Interviewer: The target is a DUF433 domain-containing protein from a candidate division KSB1 bacterium.

Its sequence is: MPVSINEKVMHGEPVVAGTRVPVKVVLGSLAAGMSFEEVMEEYDITYQDILDCLDYAARTVAEEEVHLLRA

The starting minibinder is: MSRKEMRREFFRSILAVALAVAEEVLEEAEEEGNEELVEAAEEFIREVREIMEALARGGDIETLARRFLRAFKSFLEKRSQ

The predicted pose of the binder on its target:
Amino acid sequence: MPVSINEKVMHGEPVVAGTRVPVKVVLGSLAAGMSFEEVMEEYDITYQDILDCLDYAARTVAEEEVHLLRA
Amino acid sequence: MSRKEMRREFFRSILAVALAVAEEVLEEAEEEGNEELVEAAEEFIREVREIMEALARGGDIETLARRFLRAFKSFLEKRSQ
């Protein structure tokens, strides 16, 4: 079960499936120096969830639409 | 901070996390004597570092992210074997 969107908690912010933990929080915590074990325990997520966050975030950056606006 | 700069910083975080993942996998693969996975992790680490360098020189973020996704997918497939 990959990342999902939870409109009620984060106004459509992507979260780890089955949780209210935002993808950005997971990745930001790791980038700030938290260990994988610390992040998994703090947010009650799995190592696979971390990999899913990374995949989702990279897809978002890679697939950001260049909107050819049709006004 | 501009919108473009925020995206650049975000992608930098993705790459940093990816390096941390690959280094942990490499350590475990070395301990297990899994030579194929060692090679895969080393190859992925090299690719991520090249992407980081290109990003630092102002490379196109979307292009570099697609490059990252290809490398990441390949790495994950090898790890799952």

Designer: All structures and outcomes here are computed predictions, not measurements.

Interviewer: The first round pairs L69Y with L76F. Binder L69 rests on target A58 and R59, while L76 grazes target L51. Do the swaps improve recognition?

Designer: No, predicted recognition worsens. Y69 adds target A62 and F76 settles against L51, but binder I14 loses target L54 and A58. One or both rings may push the helices apart. The starting design remains the parent, the best so far and the one each round builds on.

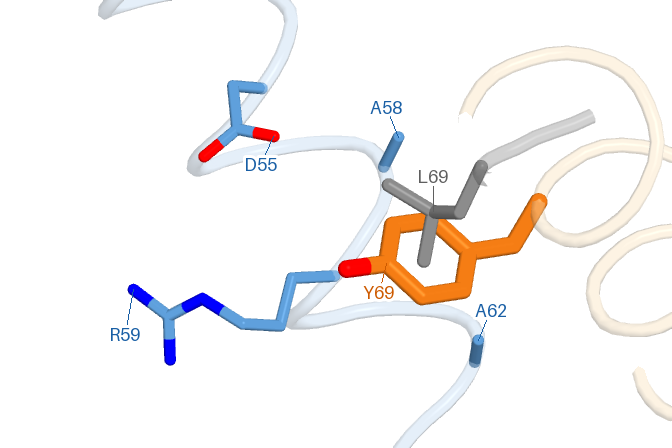
L69Y beside target D55, A58, R59 and A62, with the old side chain gray, the new one orange and target residues blue. Throughout, dashed lines are the polar contacts of just the one model drawn; the description keeps to bonds found in a majority of the models.

Interviewer: Binder A65 sits against target V61 and A62. True or false: A65I strengthens binding.

Designer: False; predicted binding gets far weaker, and no reliable arrangement emerges. The helices probably approach too closely here for a branched side chain.

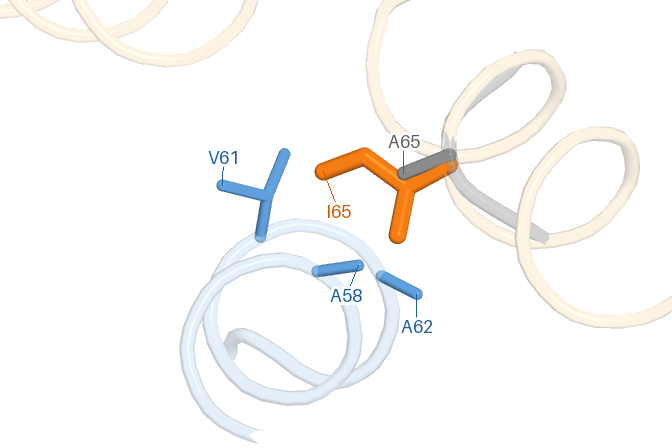
A65I laid onto the parent's pose, with target A58, V61 and A62.

Interviewer: Binder F11 leans on target V61. Is the design a worse binder after F11H?

Designer: Yes, it is predicted to bind far worse, with its placement uncertain. Polar histidine is likely a poor cover for a valine.

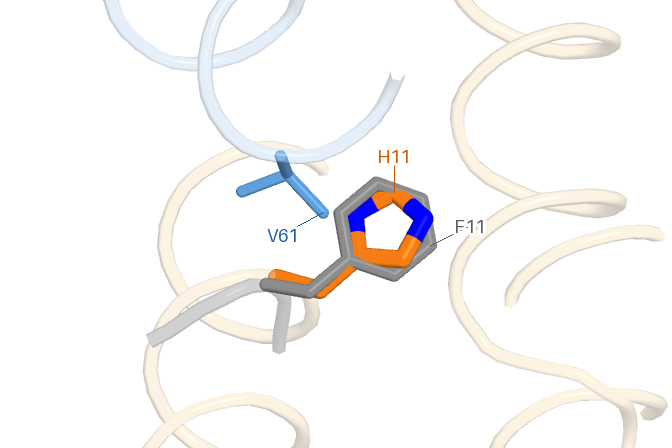
F11H next to target V61.

Interviewer: Binder E62 only brushes target V61, A62 and E64. Does E62D reduce the hold on the target?

Designer: Yes, the modelled hold is reduced. D62 lies near target E65, and although binder I14 gains target V61, binder R66 loses its hydrogen bond to the backbone of target A62. That loss and repulsion between the acids may both contribute.

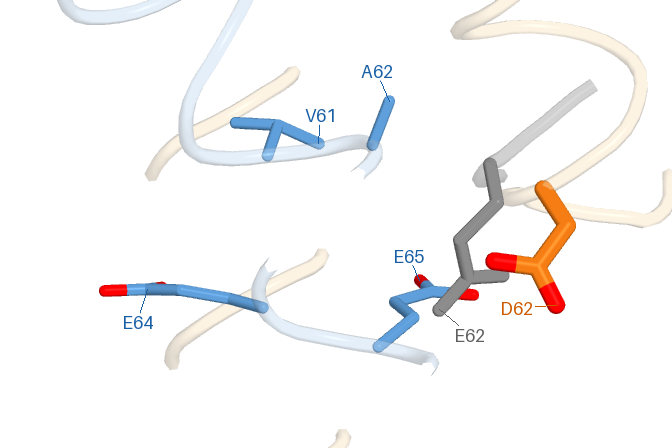
E62D with target V61, A62, E64 and E65.

Interviewer: Binder R7 forms a salt bridge with target E64 and a hydrogen bond to the backbone of target V61. How would R7Y change engagement?

Designer: It weakens predicted engagement. The binder sits differently, with Y7 against target Y47 and L51. Arginine's polar links may help fix the original orientation.

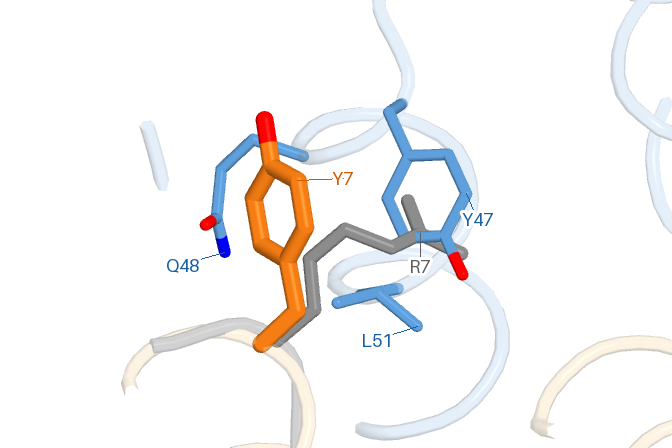
R7Y with the parent laid onto the new pose, near target Y47, Q48 and L51.

Interviewer: Binder F10 nestles among target K24, L27, A57 and V61. Describe the change in predicted affinity from F10H.

Designer: Predicted affinity falls sharply, leaving no dependable pose. This largely nonpolar patch probably suits phenylalanine better than a smaller ring whose nitrogens need hydrogen-bond partners.

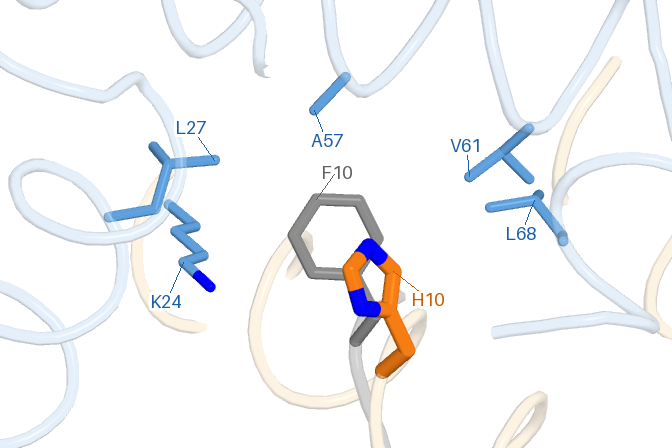
F10H among target K24, L27, A57 and V61.

Interviewer: Back to binder L69, on target A58 and R59. Does L69I improve recognition?

Designer: No; predicted recognition is about the same, so the swap is not kept. I69 has the same partners. Binder V17 trades target L27 for A31, and binder F72 gains target L51. An equally sized hydrophobic residue seems tolerated here.

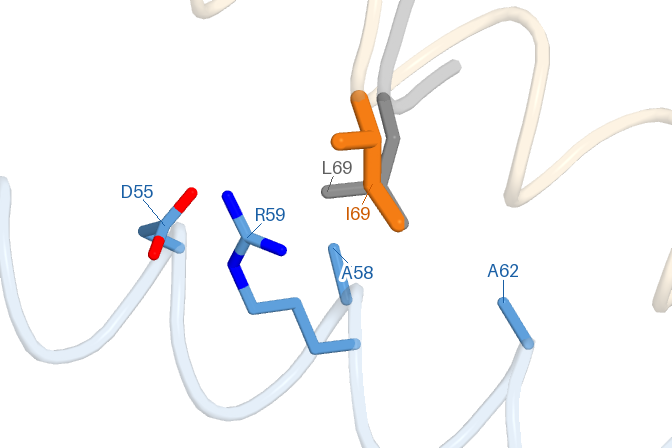
L69I beside target D55, A58, R59 and A62.

Interviewer: Next come R7L and E62L. Binder R7 bonds with target V61 and E64, while E62 skims those two and target A62. True or false: the pair strengthens binding.

Designer: False; predicted binding gets weaker. L7 touches target V61, E64 and E65, and L62 touches target A62, E65 and V66. Binder R3 and V17 gain target L68 and A31 respectively, and binder K4 forms a salt bridge with target E65. But binder F10, I14 and V21 lose target L27, L54 and L51 respectively. The gains may not repay that lost packing and arginine's bonds, though neither swap can be blamed alone.

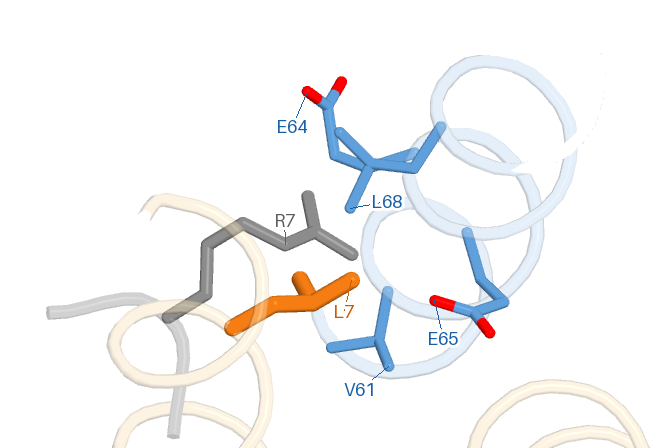
R7L with target V61, E64, E65 and L68.

Interviewer: Now E62F with F72K. Binder E62 lightly meets target V61, A62 and E64, and F72 lies on target L54 and D55. Is this a worse binder than the parent?

Designer: Yes, it is predicted to bind far worse, and its position is unresolved. Lysine might pair with D55, but would probably cover L54 poorly. The new ring at binder position 62 could also be responsible.

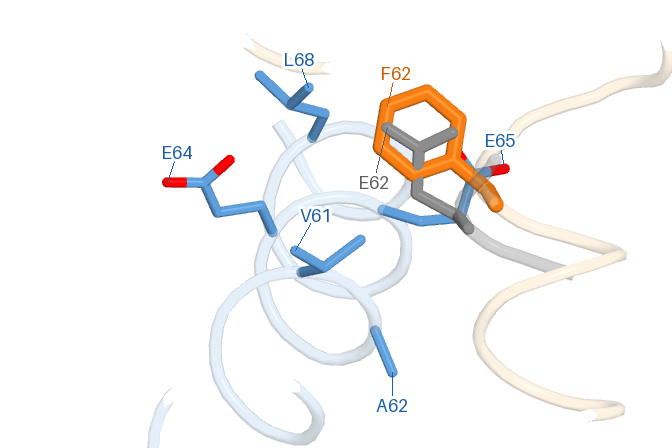
E62F near target V61, A62, E64 and E65.

Interviewer: Binder A18 just reaches target L54. Does A18I loosen the hold?

Designer: Yes, the expected hold is greatly reduced, with no trustworthy pose. Light contact need not mean spare room, and isoleucine probably crowds this spot.

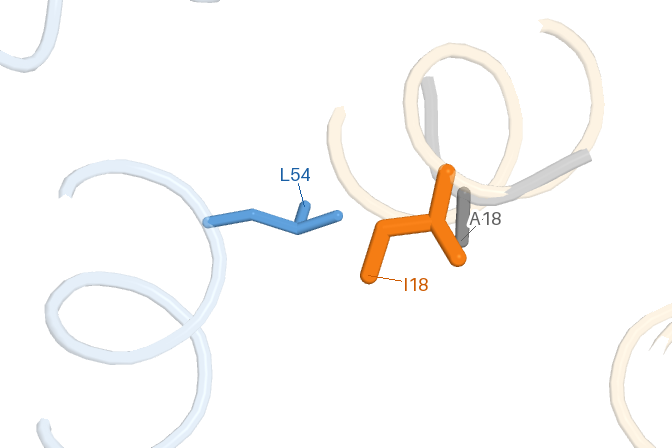
A18I laid onto the parent's pose, beside target L54.

Interviewer: Binder I14 contacts target L54, A57 and A58, and V17 contacts target L27, L30 and L54. How would I14W with V17M change engagement?

Designer: They greatly weaken predicted engagement, and no clear binding mode remains. Both enlarge side chains in the middle of the interface, so overfilling is plausible, but their effects cannot be separated.

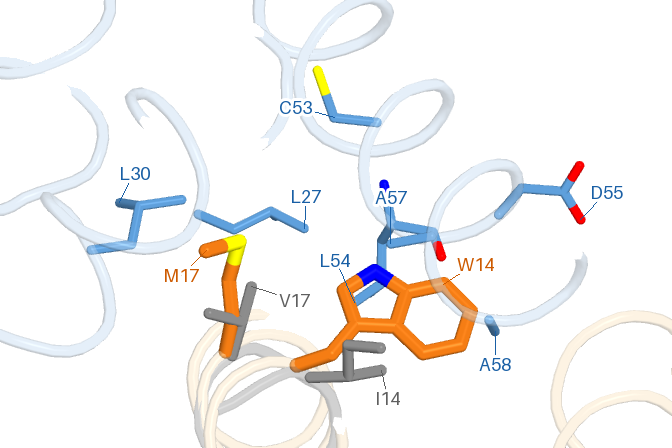
I14W and V17M laid onto the parent's pose, with target L27, L30, L54, A57 and A58.

Interviewer: Return to binder F10, among target K24, L27, A57 and V61. Describe the change in predicted affinity from F10M.

Designer: Predicted affinity falls. M10 keeps A57 and V61 but loses K24 and L27. Together with histidine's larger drop, this suggests that both nonpolar character and the ring's breadth matter.

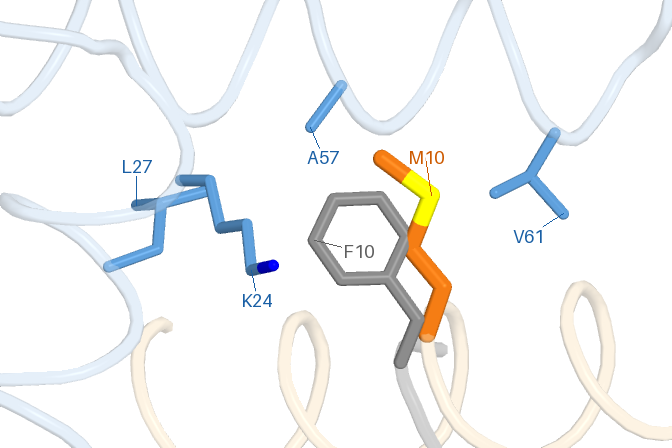
F10M among target K24, L27, A57 and V61.

Interviewer: Binder A65 meets target V61 and A62, and F72 meets target L54 and D55. Does A65I with F72V improve recognition?

Designer: No, predicted recognition is far worse, with no settled placement. A65I already does that alone, probably by crowding. Shrinking F72 offers no rescue, and its own effect stays unknown.

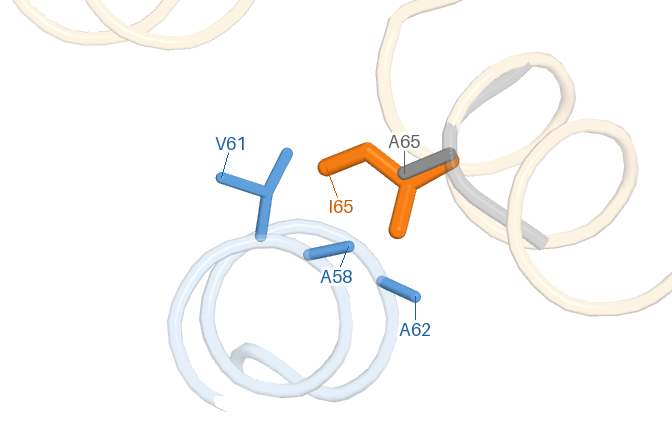
A65I laid onto the parent's pose, near target A58, V61 and A62.

Interviewer: Take binder R7 again, bonded to target V61 and E64. True or false: R7A strengthens binding.

Designer: False; computed binding is far weaker, and the binder cannot be placed reliably. Like tyrosine and leucine, alanine cannot make arginine's salt bridge. It also offers little packing in exchange, which may explain the steeper fall.

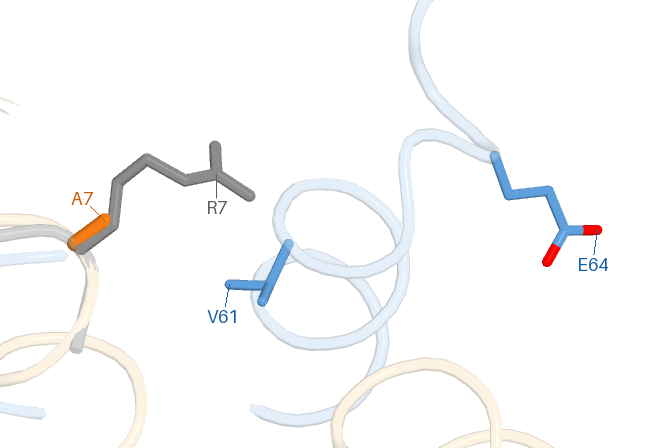
R7A beside target V61 and E64.

Interviewer: Binder F68 rests on target A58. Does F68Y make a worse binder than the parent?

Designer: Yes, it is predicted to bind worse. Y68 still meets A58, but binder I14 loses target L54. Accommodating the polar hydroxyl may disturb the neighbouring packing.

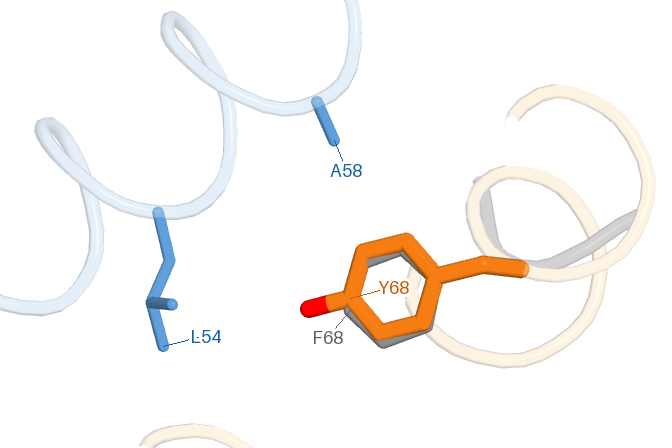
F68Y with target L54 and A58.

Interviewer: Binder S13 grazes target A31. Does S13T reduce the hold?

Designer: No, the predicted hold becomes firmer. T13 presses against target L27. Threonine keeps the hydroxyl and adds a methyl group, which probably gives the leucine a little nonpolar surface to meet. This design becomes the parent.

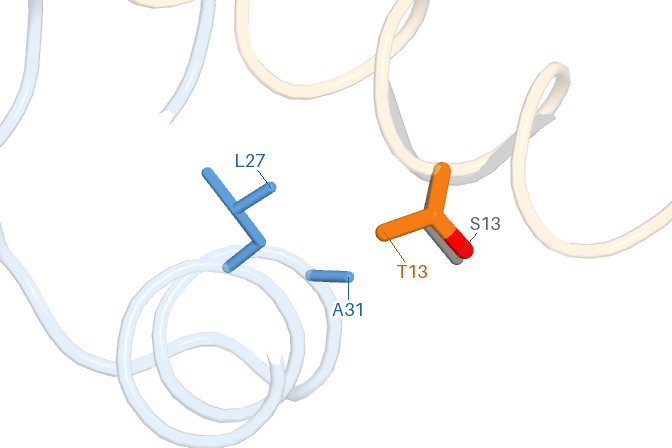
S13T beside target L27 and A31.

Interviewer: Binder A20 makes only faint contact with target F36. How would A20R change engagement?

Designer: It strengthens predicted engagement. R20 lies against F36 and forms hydrogen bonds to the backbone of target L30 and M34, the latter in a loop. Arginine likely suits this spot because its long stem can pack while its tip reaches backbone carbonyls. The parent now carries S13T and A20R.

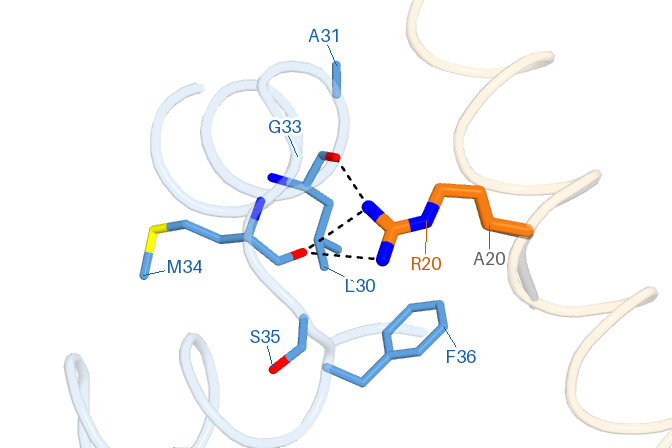
A20R with target L30, M34, F36 and their neighbours.

Interviewer: In that parent, binder V17 touches target L27, L30, A31 and L54, while L76 brushes target L51. Describe the change in predicted affinity from V17I with L76R.

Designer: Predicted affinity rises. I17 keeps L27, L30 and L54, while R76 lies along L51 and forms a salt bridge with target D52. Binder L69 gains target D55, although binder F10 loses target K24 and binder T13 loses target L27. The new charge pair, fuller hydrophobic packing or both may be responsible. Both swaps join the parent.

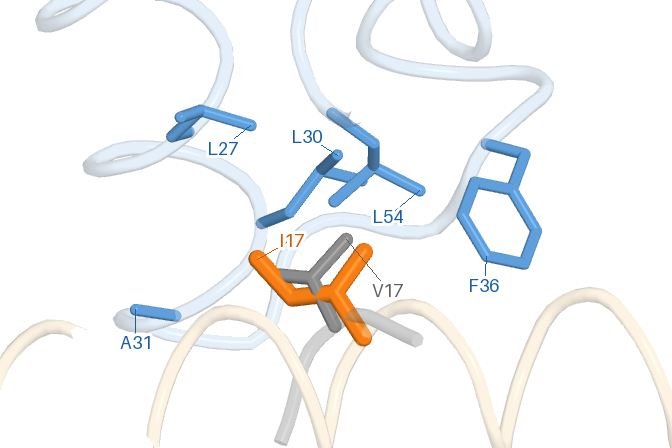
V17I among target L27, L30, A31, F36 and L54.

Interviewer: Binder F68 still sits on target A58. Does F68R improve recognition?

Designer: No, predicted recognition worsens greatly, with no convincing pose, so the parent stands. As with tyrosine, the likely problem is polarity in a nonpolar spot, this time a full charge.

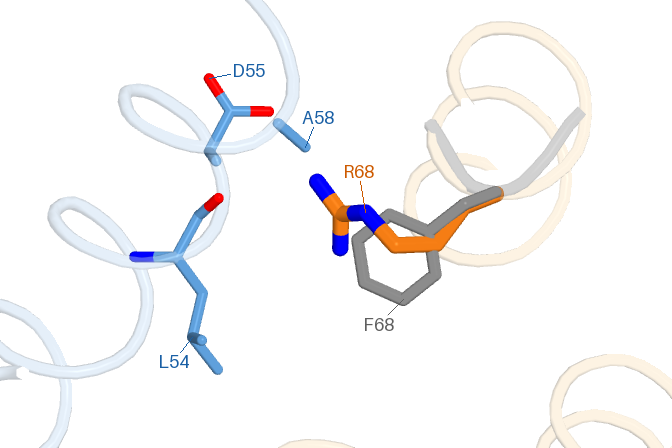
F68R laid onto the parent's pose, with target L54, D55 and A58.

Interviewer: Which design is best overall?

Designer: The one carrying S13T, V17I, A20R and L76R. It is predicted to bind far better than the start, and its interface is modelled with confidence.

Its sequence is: MSRKEMRREFFRTILAIALRVAEEVLEEAEEEGNEELVEAAEEFIREVREIMEALARGGDIETLARRFLRAFKSFREKRSQ

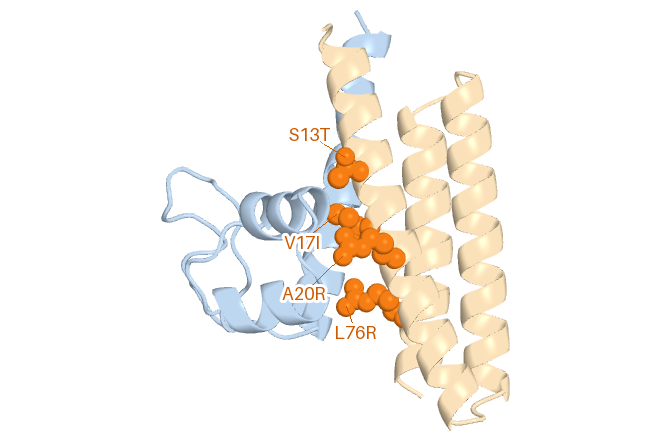
The whole final complex, with the target pale blue, the binder pale orange and side chains that differ from the start as orange spheres.

Interviewer: What does this target want from a binder?

Designer: The predictions favor a closely fitted hydrophobic face on the binder's first and third helices, covering target L27, L30, L51, L54, A57, A58 and V61. On the binder, that means phenylalanine at 10, 11 and 68, medium aliphatic residues at 14, 17 and 69, and alanine at 18 and 65. Binder V21 and F72 complete the face, and threonine is preferred to serine at 13. The evidence for 14, 17 and 72 comes only from paired swaps, and for 21 only from contacts.

Around that face, they favor arginines with specific partners: binder R7 with target E64, binder R20 with the backbone of target L30 and M34, and, alongside V17I, binder R76 with target D52. They disfavor isoleucine's bulk at binder positions 18 and 65, more polar replacements for the phenylalanines, removal of R7, and aspartate at 62 beside target E65.